Scientist: The target is a polymerase beta nucleotidyltransferase domain-containing protein from Azospirillum, possibly one domain of a longer chain: MDTAPQTRAAIAAFRQGAEAVFGSRLESILLFGSRSRDDYTDESDLDLAVILKDEPADPLEEADRVMDIAFVPTMEAGRIVQPFVWSARTLRTSQHPLIRTVREQGVPV

The starting binder is a nanobody, numbered straight along its chain: QVQLVESGGGLVQAGGSLRLSCAVSGRTLRYYFIGWFRQAPGKEREFVATINWGGGETLYADSVKGRFTISRDTAKNMVFLQMNSLKIEDTALYYCAVLGTNYNYYSIDPEMAYYWGQGTQVTVSS

Structures here are computed, and stronger or weaker binding means a better or worse predicted interface, not a measured affinity.

What consequence does the swap D109N, in CDR3, have for the binding of the nanobody to the target?

Colleague: Binding is predicted to become weaker, so D109 stays. N109 is close in size and still polar, but it lacks the negative charge. Neither version sits on the target in a pose reliable enough to read contacts from, so the contacts can't explain the loss.

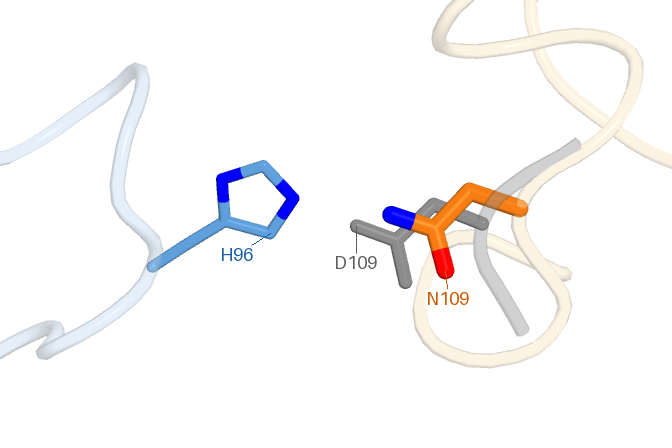
The D109N swap in CDR3, with the old side chain in gray, the new one in orange and target residue H96 in blue. The close-ups each come from a single predicted structure, whose polar contacts are dashed; the text goes by what most predictions agree on, which may be fewer bonds.

Scientist: Could you check whether V98W, also in CDR3, gives the target a stronger partner than the running best?

Colleague: No, a weaker one is predicted, and V98 is kept. The swap replaces a small greasy side chain with a much larger aromatic one. Both are hydrophobic, so the added bulk may be the problem. That is an inference from size alone, because the modelled placement is uncertain before and after.

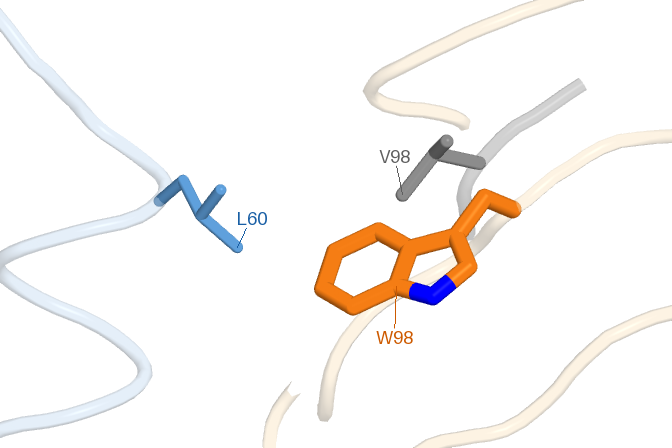
The V98W swap in CDR3, shown beside target residue L60.

Scientist: What's the likely effect of R27L in CDR1?

Colleague: Likely a loss in predicted binding, so R27 remains in the running best. Leucine is greasy and uncharged where arginine carries a positive charge. Losing that charge is a plausible cause, though no dependable contact shows which target residue R27 would be serving in this mutant's parent.

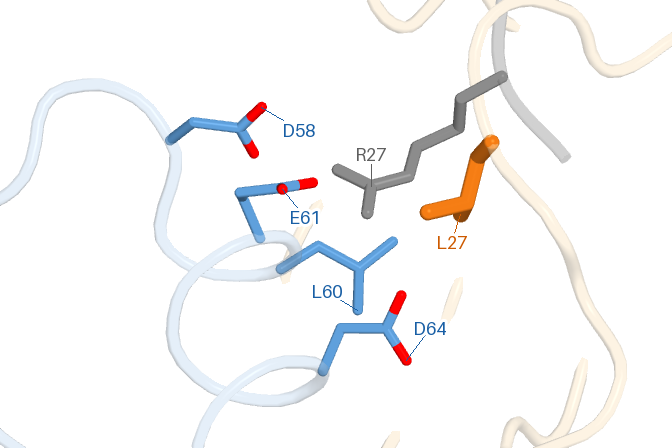
The R27L swap in CDR1, with target residues D58, L60, E61 and D64.

Scientist: What does N104P, back in CDR3, do to binding?

Colleague: Nothing much: predicted binding is about unchanged, and N104 is retained. Proline removes a polar side chain and stiffens the backbone, yet the prediction hardly responds. That may mean residue 104 matters little to the interface, but the uncertain pose can't confirm it.

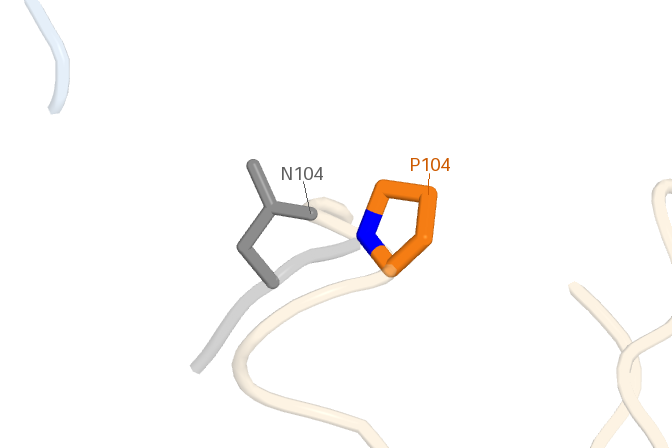
The N104P swap in CDR3, with the old binder laid onto the new pose and no target residue close enough to be drawn.

Scientist: Does M112N, near the far end of CDR3, make a stronger partner than the running best?

Colleague: No, a weaker one by prediction, so M112 stays. Methionine is long, flexible and greasy, while asparagine is shorter and polar. Loss of hydrophobic reach is a reasonable inference, although the contacts of both side chains are too uncertain to name.

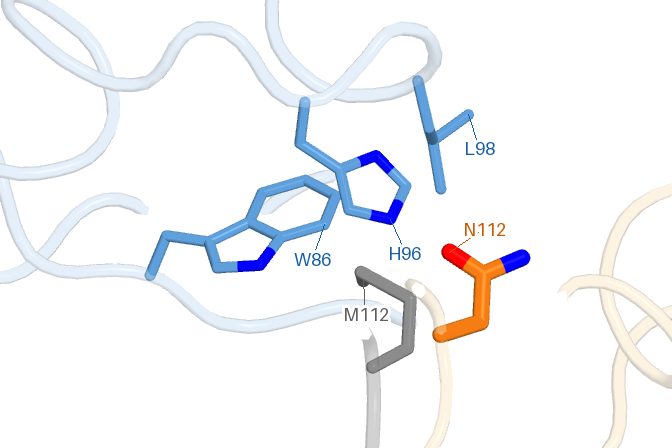
The M112N swap in CDR3, with target residues W86, H96 and L98.

Scientist: And N104W? What's its likely effect?

Colleague: Likely no real change in predicted binding, so N104 stays here too. Tryptophan offers a large aromatic surface that could in principle find something to pack against. With proline also neutral at this position, the simplest inference is that the side chain at 104 has little to do with the target.

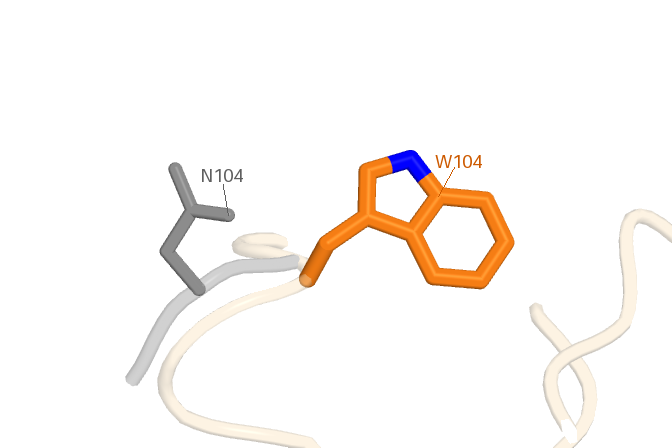
The N104W swap in CDR3, with the old binder laid onto the new pose and no target residue close enough to be drawn.

Scientist: What consequence does Y105S have, one residue along?

Colleague: None to speak of: predicted binding is about the same, and the running best keeps Y105. Serine retains a hydroxyl but gives up the whole aromatic ring. The ring therefore seems dispensable in this background, though no trustworthy contacts exist to show why.

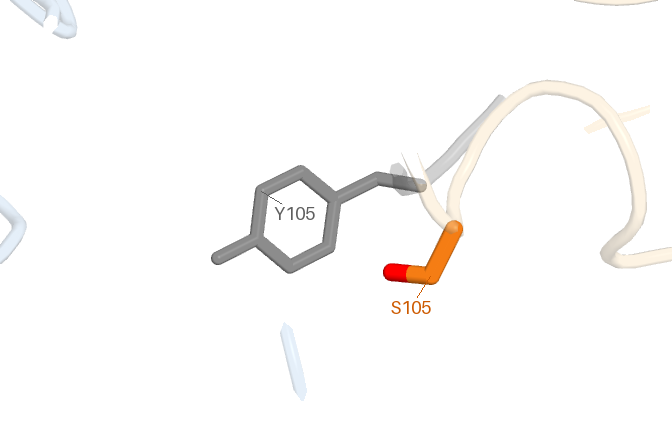
The Y105S swap in CDR3, with the old binder laid onto the new pose and no target residue close enough to be drawn.

Scientist: The next mutant carries two swaps, Y31Q in CDR1 and Y114H in CDR3. Is it a stronger partner?

Colleague: No, it is predicted to be weaker, and both tyrosines are kept. Each swap trades a large aromatic side chain for a smaller, more polar one. Because they were made together, the loss can't be assigned to either, and the unreliable pose doesn't help separate them.

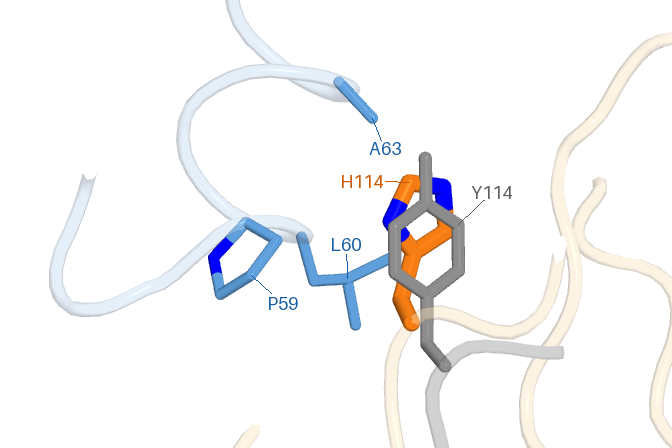
The Y114H swap in CDR3, with target residues P59, L60 and A63.

Scientist: Another pair: Y105D with D109N. What's the likely effect?

Colleague: Likely a loss in predicted binding, so neither swap is carried forward. D109N alone already gave a weaker prediction from this same parent, so it could account for the result. Whether an acid at 105 adds further harm can't be told, and the contacts remain unclear.

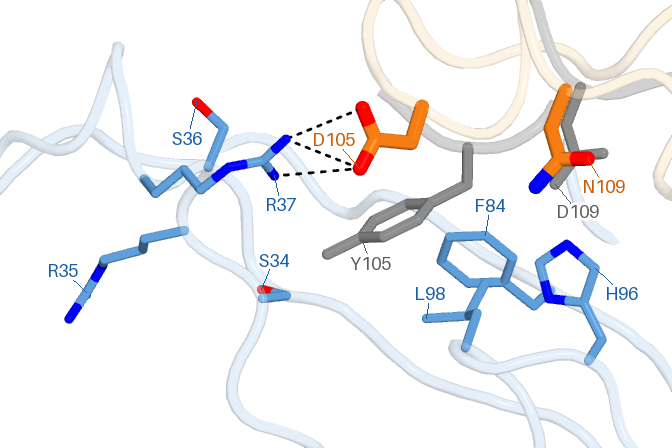
The Y105D and D109N swaps in CDR3, with target residues S34, R35, S36, R37, F84, H96 and L98.

Scientist: What happens to binding with M112A?

Colleague: It is predicted to become weaker, and M112 stays once more. Alanine is nonpolar, so polarity isn't the issue this time, but it is far shorter than methionine. Together with M112N, this suggests that a long greasy side chain is useful here, even without a firm pose to show its partners.

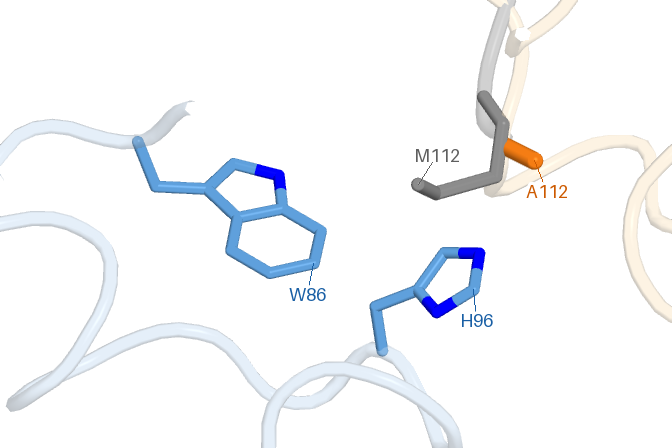
The M112A swap in CDR3, with target residues W86 and H96.

Scientist: Does R27A in CDR1, combined with D109T in CDR3, beat the running best?

Colleague: No, the double mutant is predicted to be a weaker partner, so R27 and D109 both stay. One swap removes a positive charge and the other a negative one. The result agrees with the earlier losses from R27L and D109N, but it doesn't reveal how much each swap contributes.

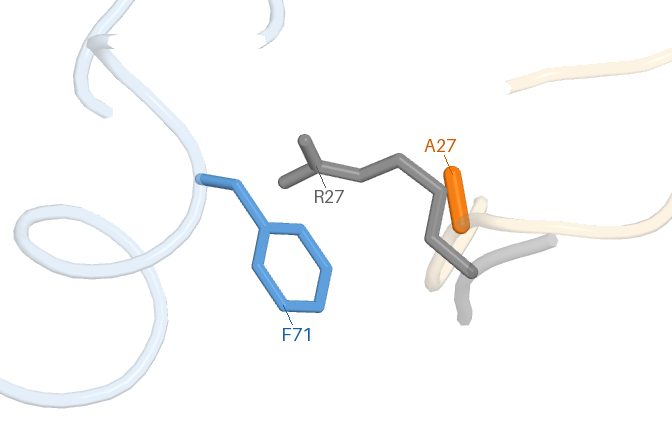
The R27A swap in CDR1, with the old binder laid onto the new pose and target residue F71.

Scientist: What's the likely effect of N104I together with D109G?

Colleague: Likely no real change in predicted binding, and neither swap is adopted. This complicates the picture at D109: glycine has no charge either, yet the pair holds level where D109N lost ground. Perhaps N104I compensates, perhaps glycine is tolerated; there are no reliable contacts to decide.

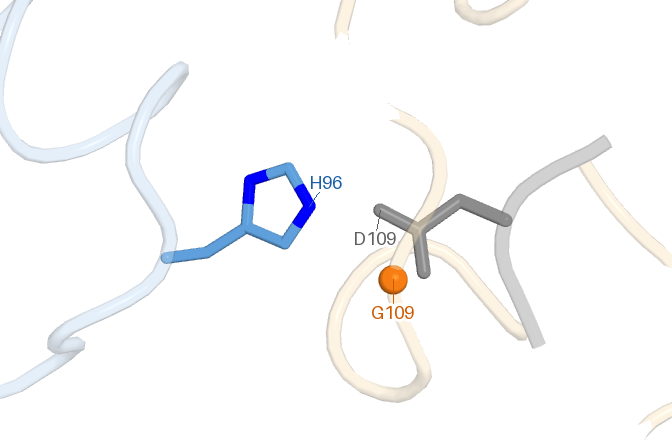
The D109G swap in CDR3, with target residue H96.

Scientist: What consequence does Y106L, in the middle of CDR3, have?

Colleague: Binding is predicted to become stronger, so L106 enters the running best. Y106 had no dependable placement, whereas L106 packs against the target's F84 and L98 in a pose the prediction now supports. A greasy side chain without a hydroxyl plausibly suits those two hydrophobic neighbours.

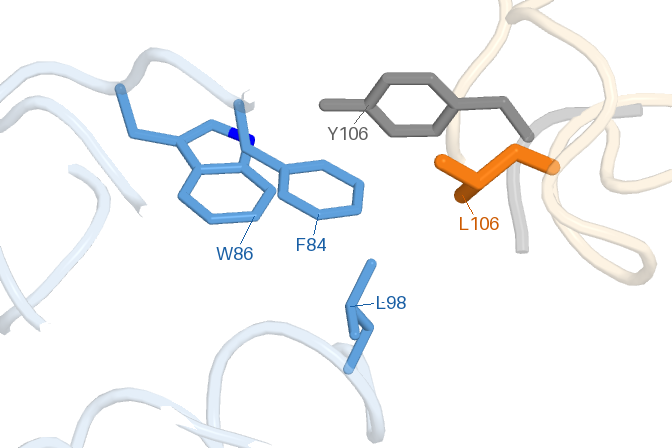
The Y106L swap in CDR3, with target residues F84, W86 and L98.

Scientist: With L106 in place, does Y114R make a stronger partner?

Colleague: No, a far weaker one is predicted, and Y114 stays. In the parent, Y114 packs on P59, L60 and A63 of the target. With R114 the confident placement disappears altogether. A charged side chain is probably a poor replacement for an aromatic ring against such a nonpolar patch.

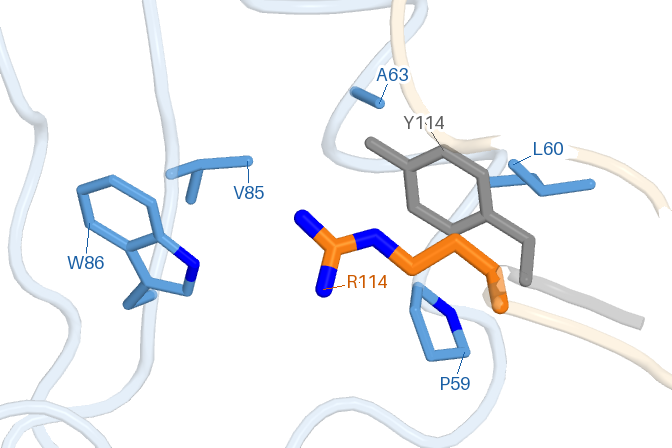
The Y114R swap in CDR3, with target residues P59, L60, A63, V85 and W86.

Scientist: What's the likely effect of Y31Q by itself?

Colleague: Likely no real change in predicted binding, so Y31 is retained. Y31 packs on the target's M67 and hydrogen-bonds to D68; Q31 keeps only a marginal touch on M67. Meanwhile R30 packs on D64 and Y32 on M67, and those neighbouring contacts may offset the loss.

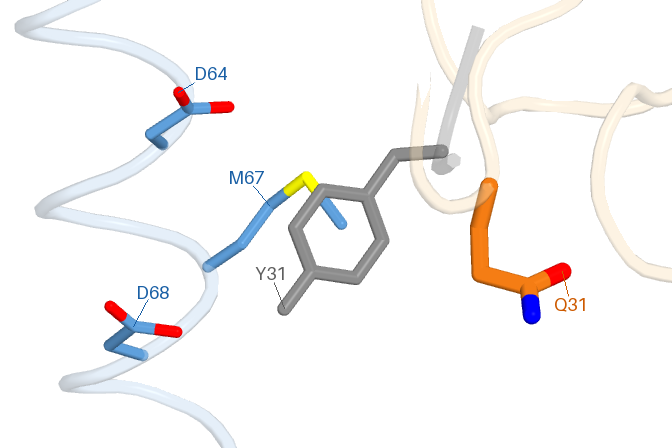
The Y31Q swap in CDR1, with target residues D64, M67 and D68.

Scientist: What do R30S and Y32F, both in CDR1, do together?

Colleague: Binding is predicted to become stronger, and both swaps join L106 in the running best. That is surprising on contacts alone. R30 gives up a salt bridge with D68, and S30 has no steady contact. F32 keeps the packing of Y32 on L60, A63 and D64 but loses its hydrogen bonds to D64.

Elsewhere, N102 and Y105 gain packing on F84, and Y105 a hydrogen bond to D47, while R27 loses its contacts with D58 and E61, and Y103 its packing on F84. This mixed exchange doesn't clearly explain the gain, nor does it say which swap matters.

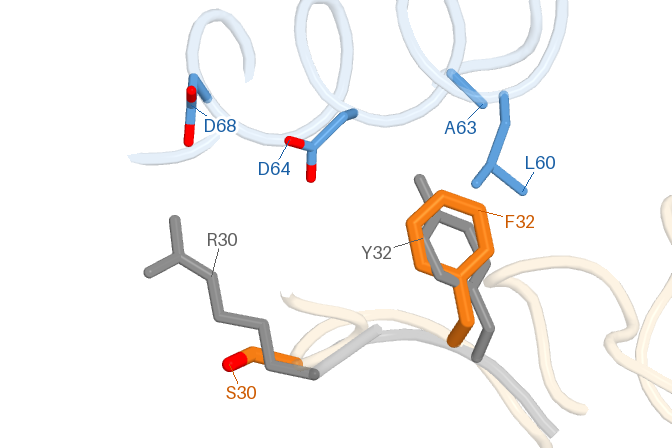
The R30S and Y32F swaps in CDR1, with target residues L60, A63, D64 and D68.

Scientist: Is Y115H, at the end of CDR3, a stronger partner than that?

Colleague: Yes, a stronger partner is predicted, so H115 is carried forward. Both Y115 and H115 pack on L60, so the direct contact barely distinguishes them. V2 now also packs on L60, and R27 on E61 and D64, while N102 and Y105 lose their contacts with F84 and D47. The gain may come from this rearrangement, but the contacts don't settle it.

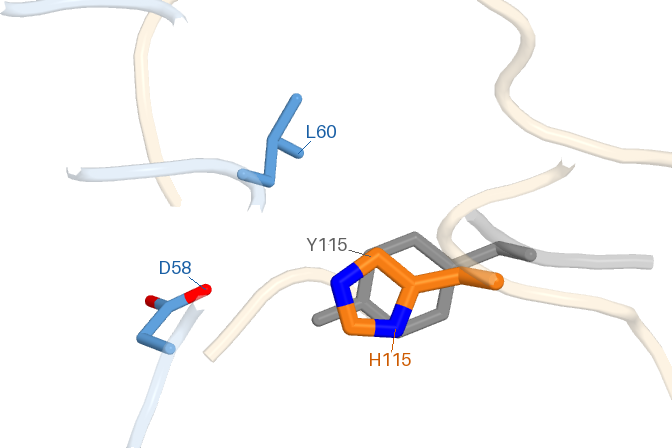
The Y115H swap in CDR3, with target residues D58 and L60.

Scientist: Which design is the overall best, then?

Colleague: The one carrying R30S, Y32F, Y106L and Y115H, predicted to be far better than the start: QVQLVESGGGLVQAGGSLRLSCAVSGRTLSYFFIGWFRQAPGKEREFVATINWGGGETLYADSVKGRFTISRDTAKNMVFLQMNSLKIEDTALYYCAVLGTNYNYLSIDPEMAYHWGQGTQVTVSS

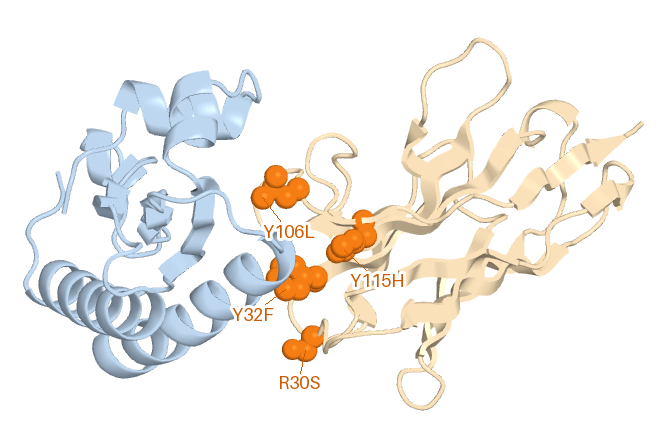
The whole final complex, with the target in pale blue, the nanobody in pale orange and the side chains that differ from the start as orange spheres.

Scientist: So what does this target want from a binder?

Colleague: The predictions favor a greasy, partly aromatic surface against the helix around L60. In the final model V2, L29, F32, V98, Y114 and H115 all pack there. Y114 looks especially important: arginine is strongly disfavored, and histidine appeared only in a weaker double mutant. At 98, valine is preferred to bulky tryptophan.

A second hydrophobic area is formed by F84 and L98, where L106 fits better than tyrosine. Nearby, M112 packs on W86 and H96, and both shorter replacements were predicted to be weaker, so a long nonpolar side chain is favored. Y103 also packs on F84 and L98 and hydrogen-bonds to D47, but no swap tests it.

The acidic edge wants positive charge in the right place. R27 forms a salt bridge with D64 and packs on E61, and leucine there is disfavored; alanine was tried only alongside D109T. More charge isn't automatically better, since the improved R30S and Y32F pair dispenses with R30's salt bridge. Y31 hydrogen-bonds to D68, yet glutamine does about as well.

D109 hydrogen-bonds to H96, and asparagine is disfavored, but the neutral pair with glycine leaves its exact requirement open. Position 104 tolerates proline and tryptophan, so it is a poor place to seek gains. The main things to avoid are charge at 114, excess bulk at 98 and a shortened side chain at 112.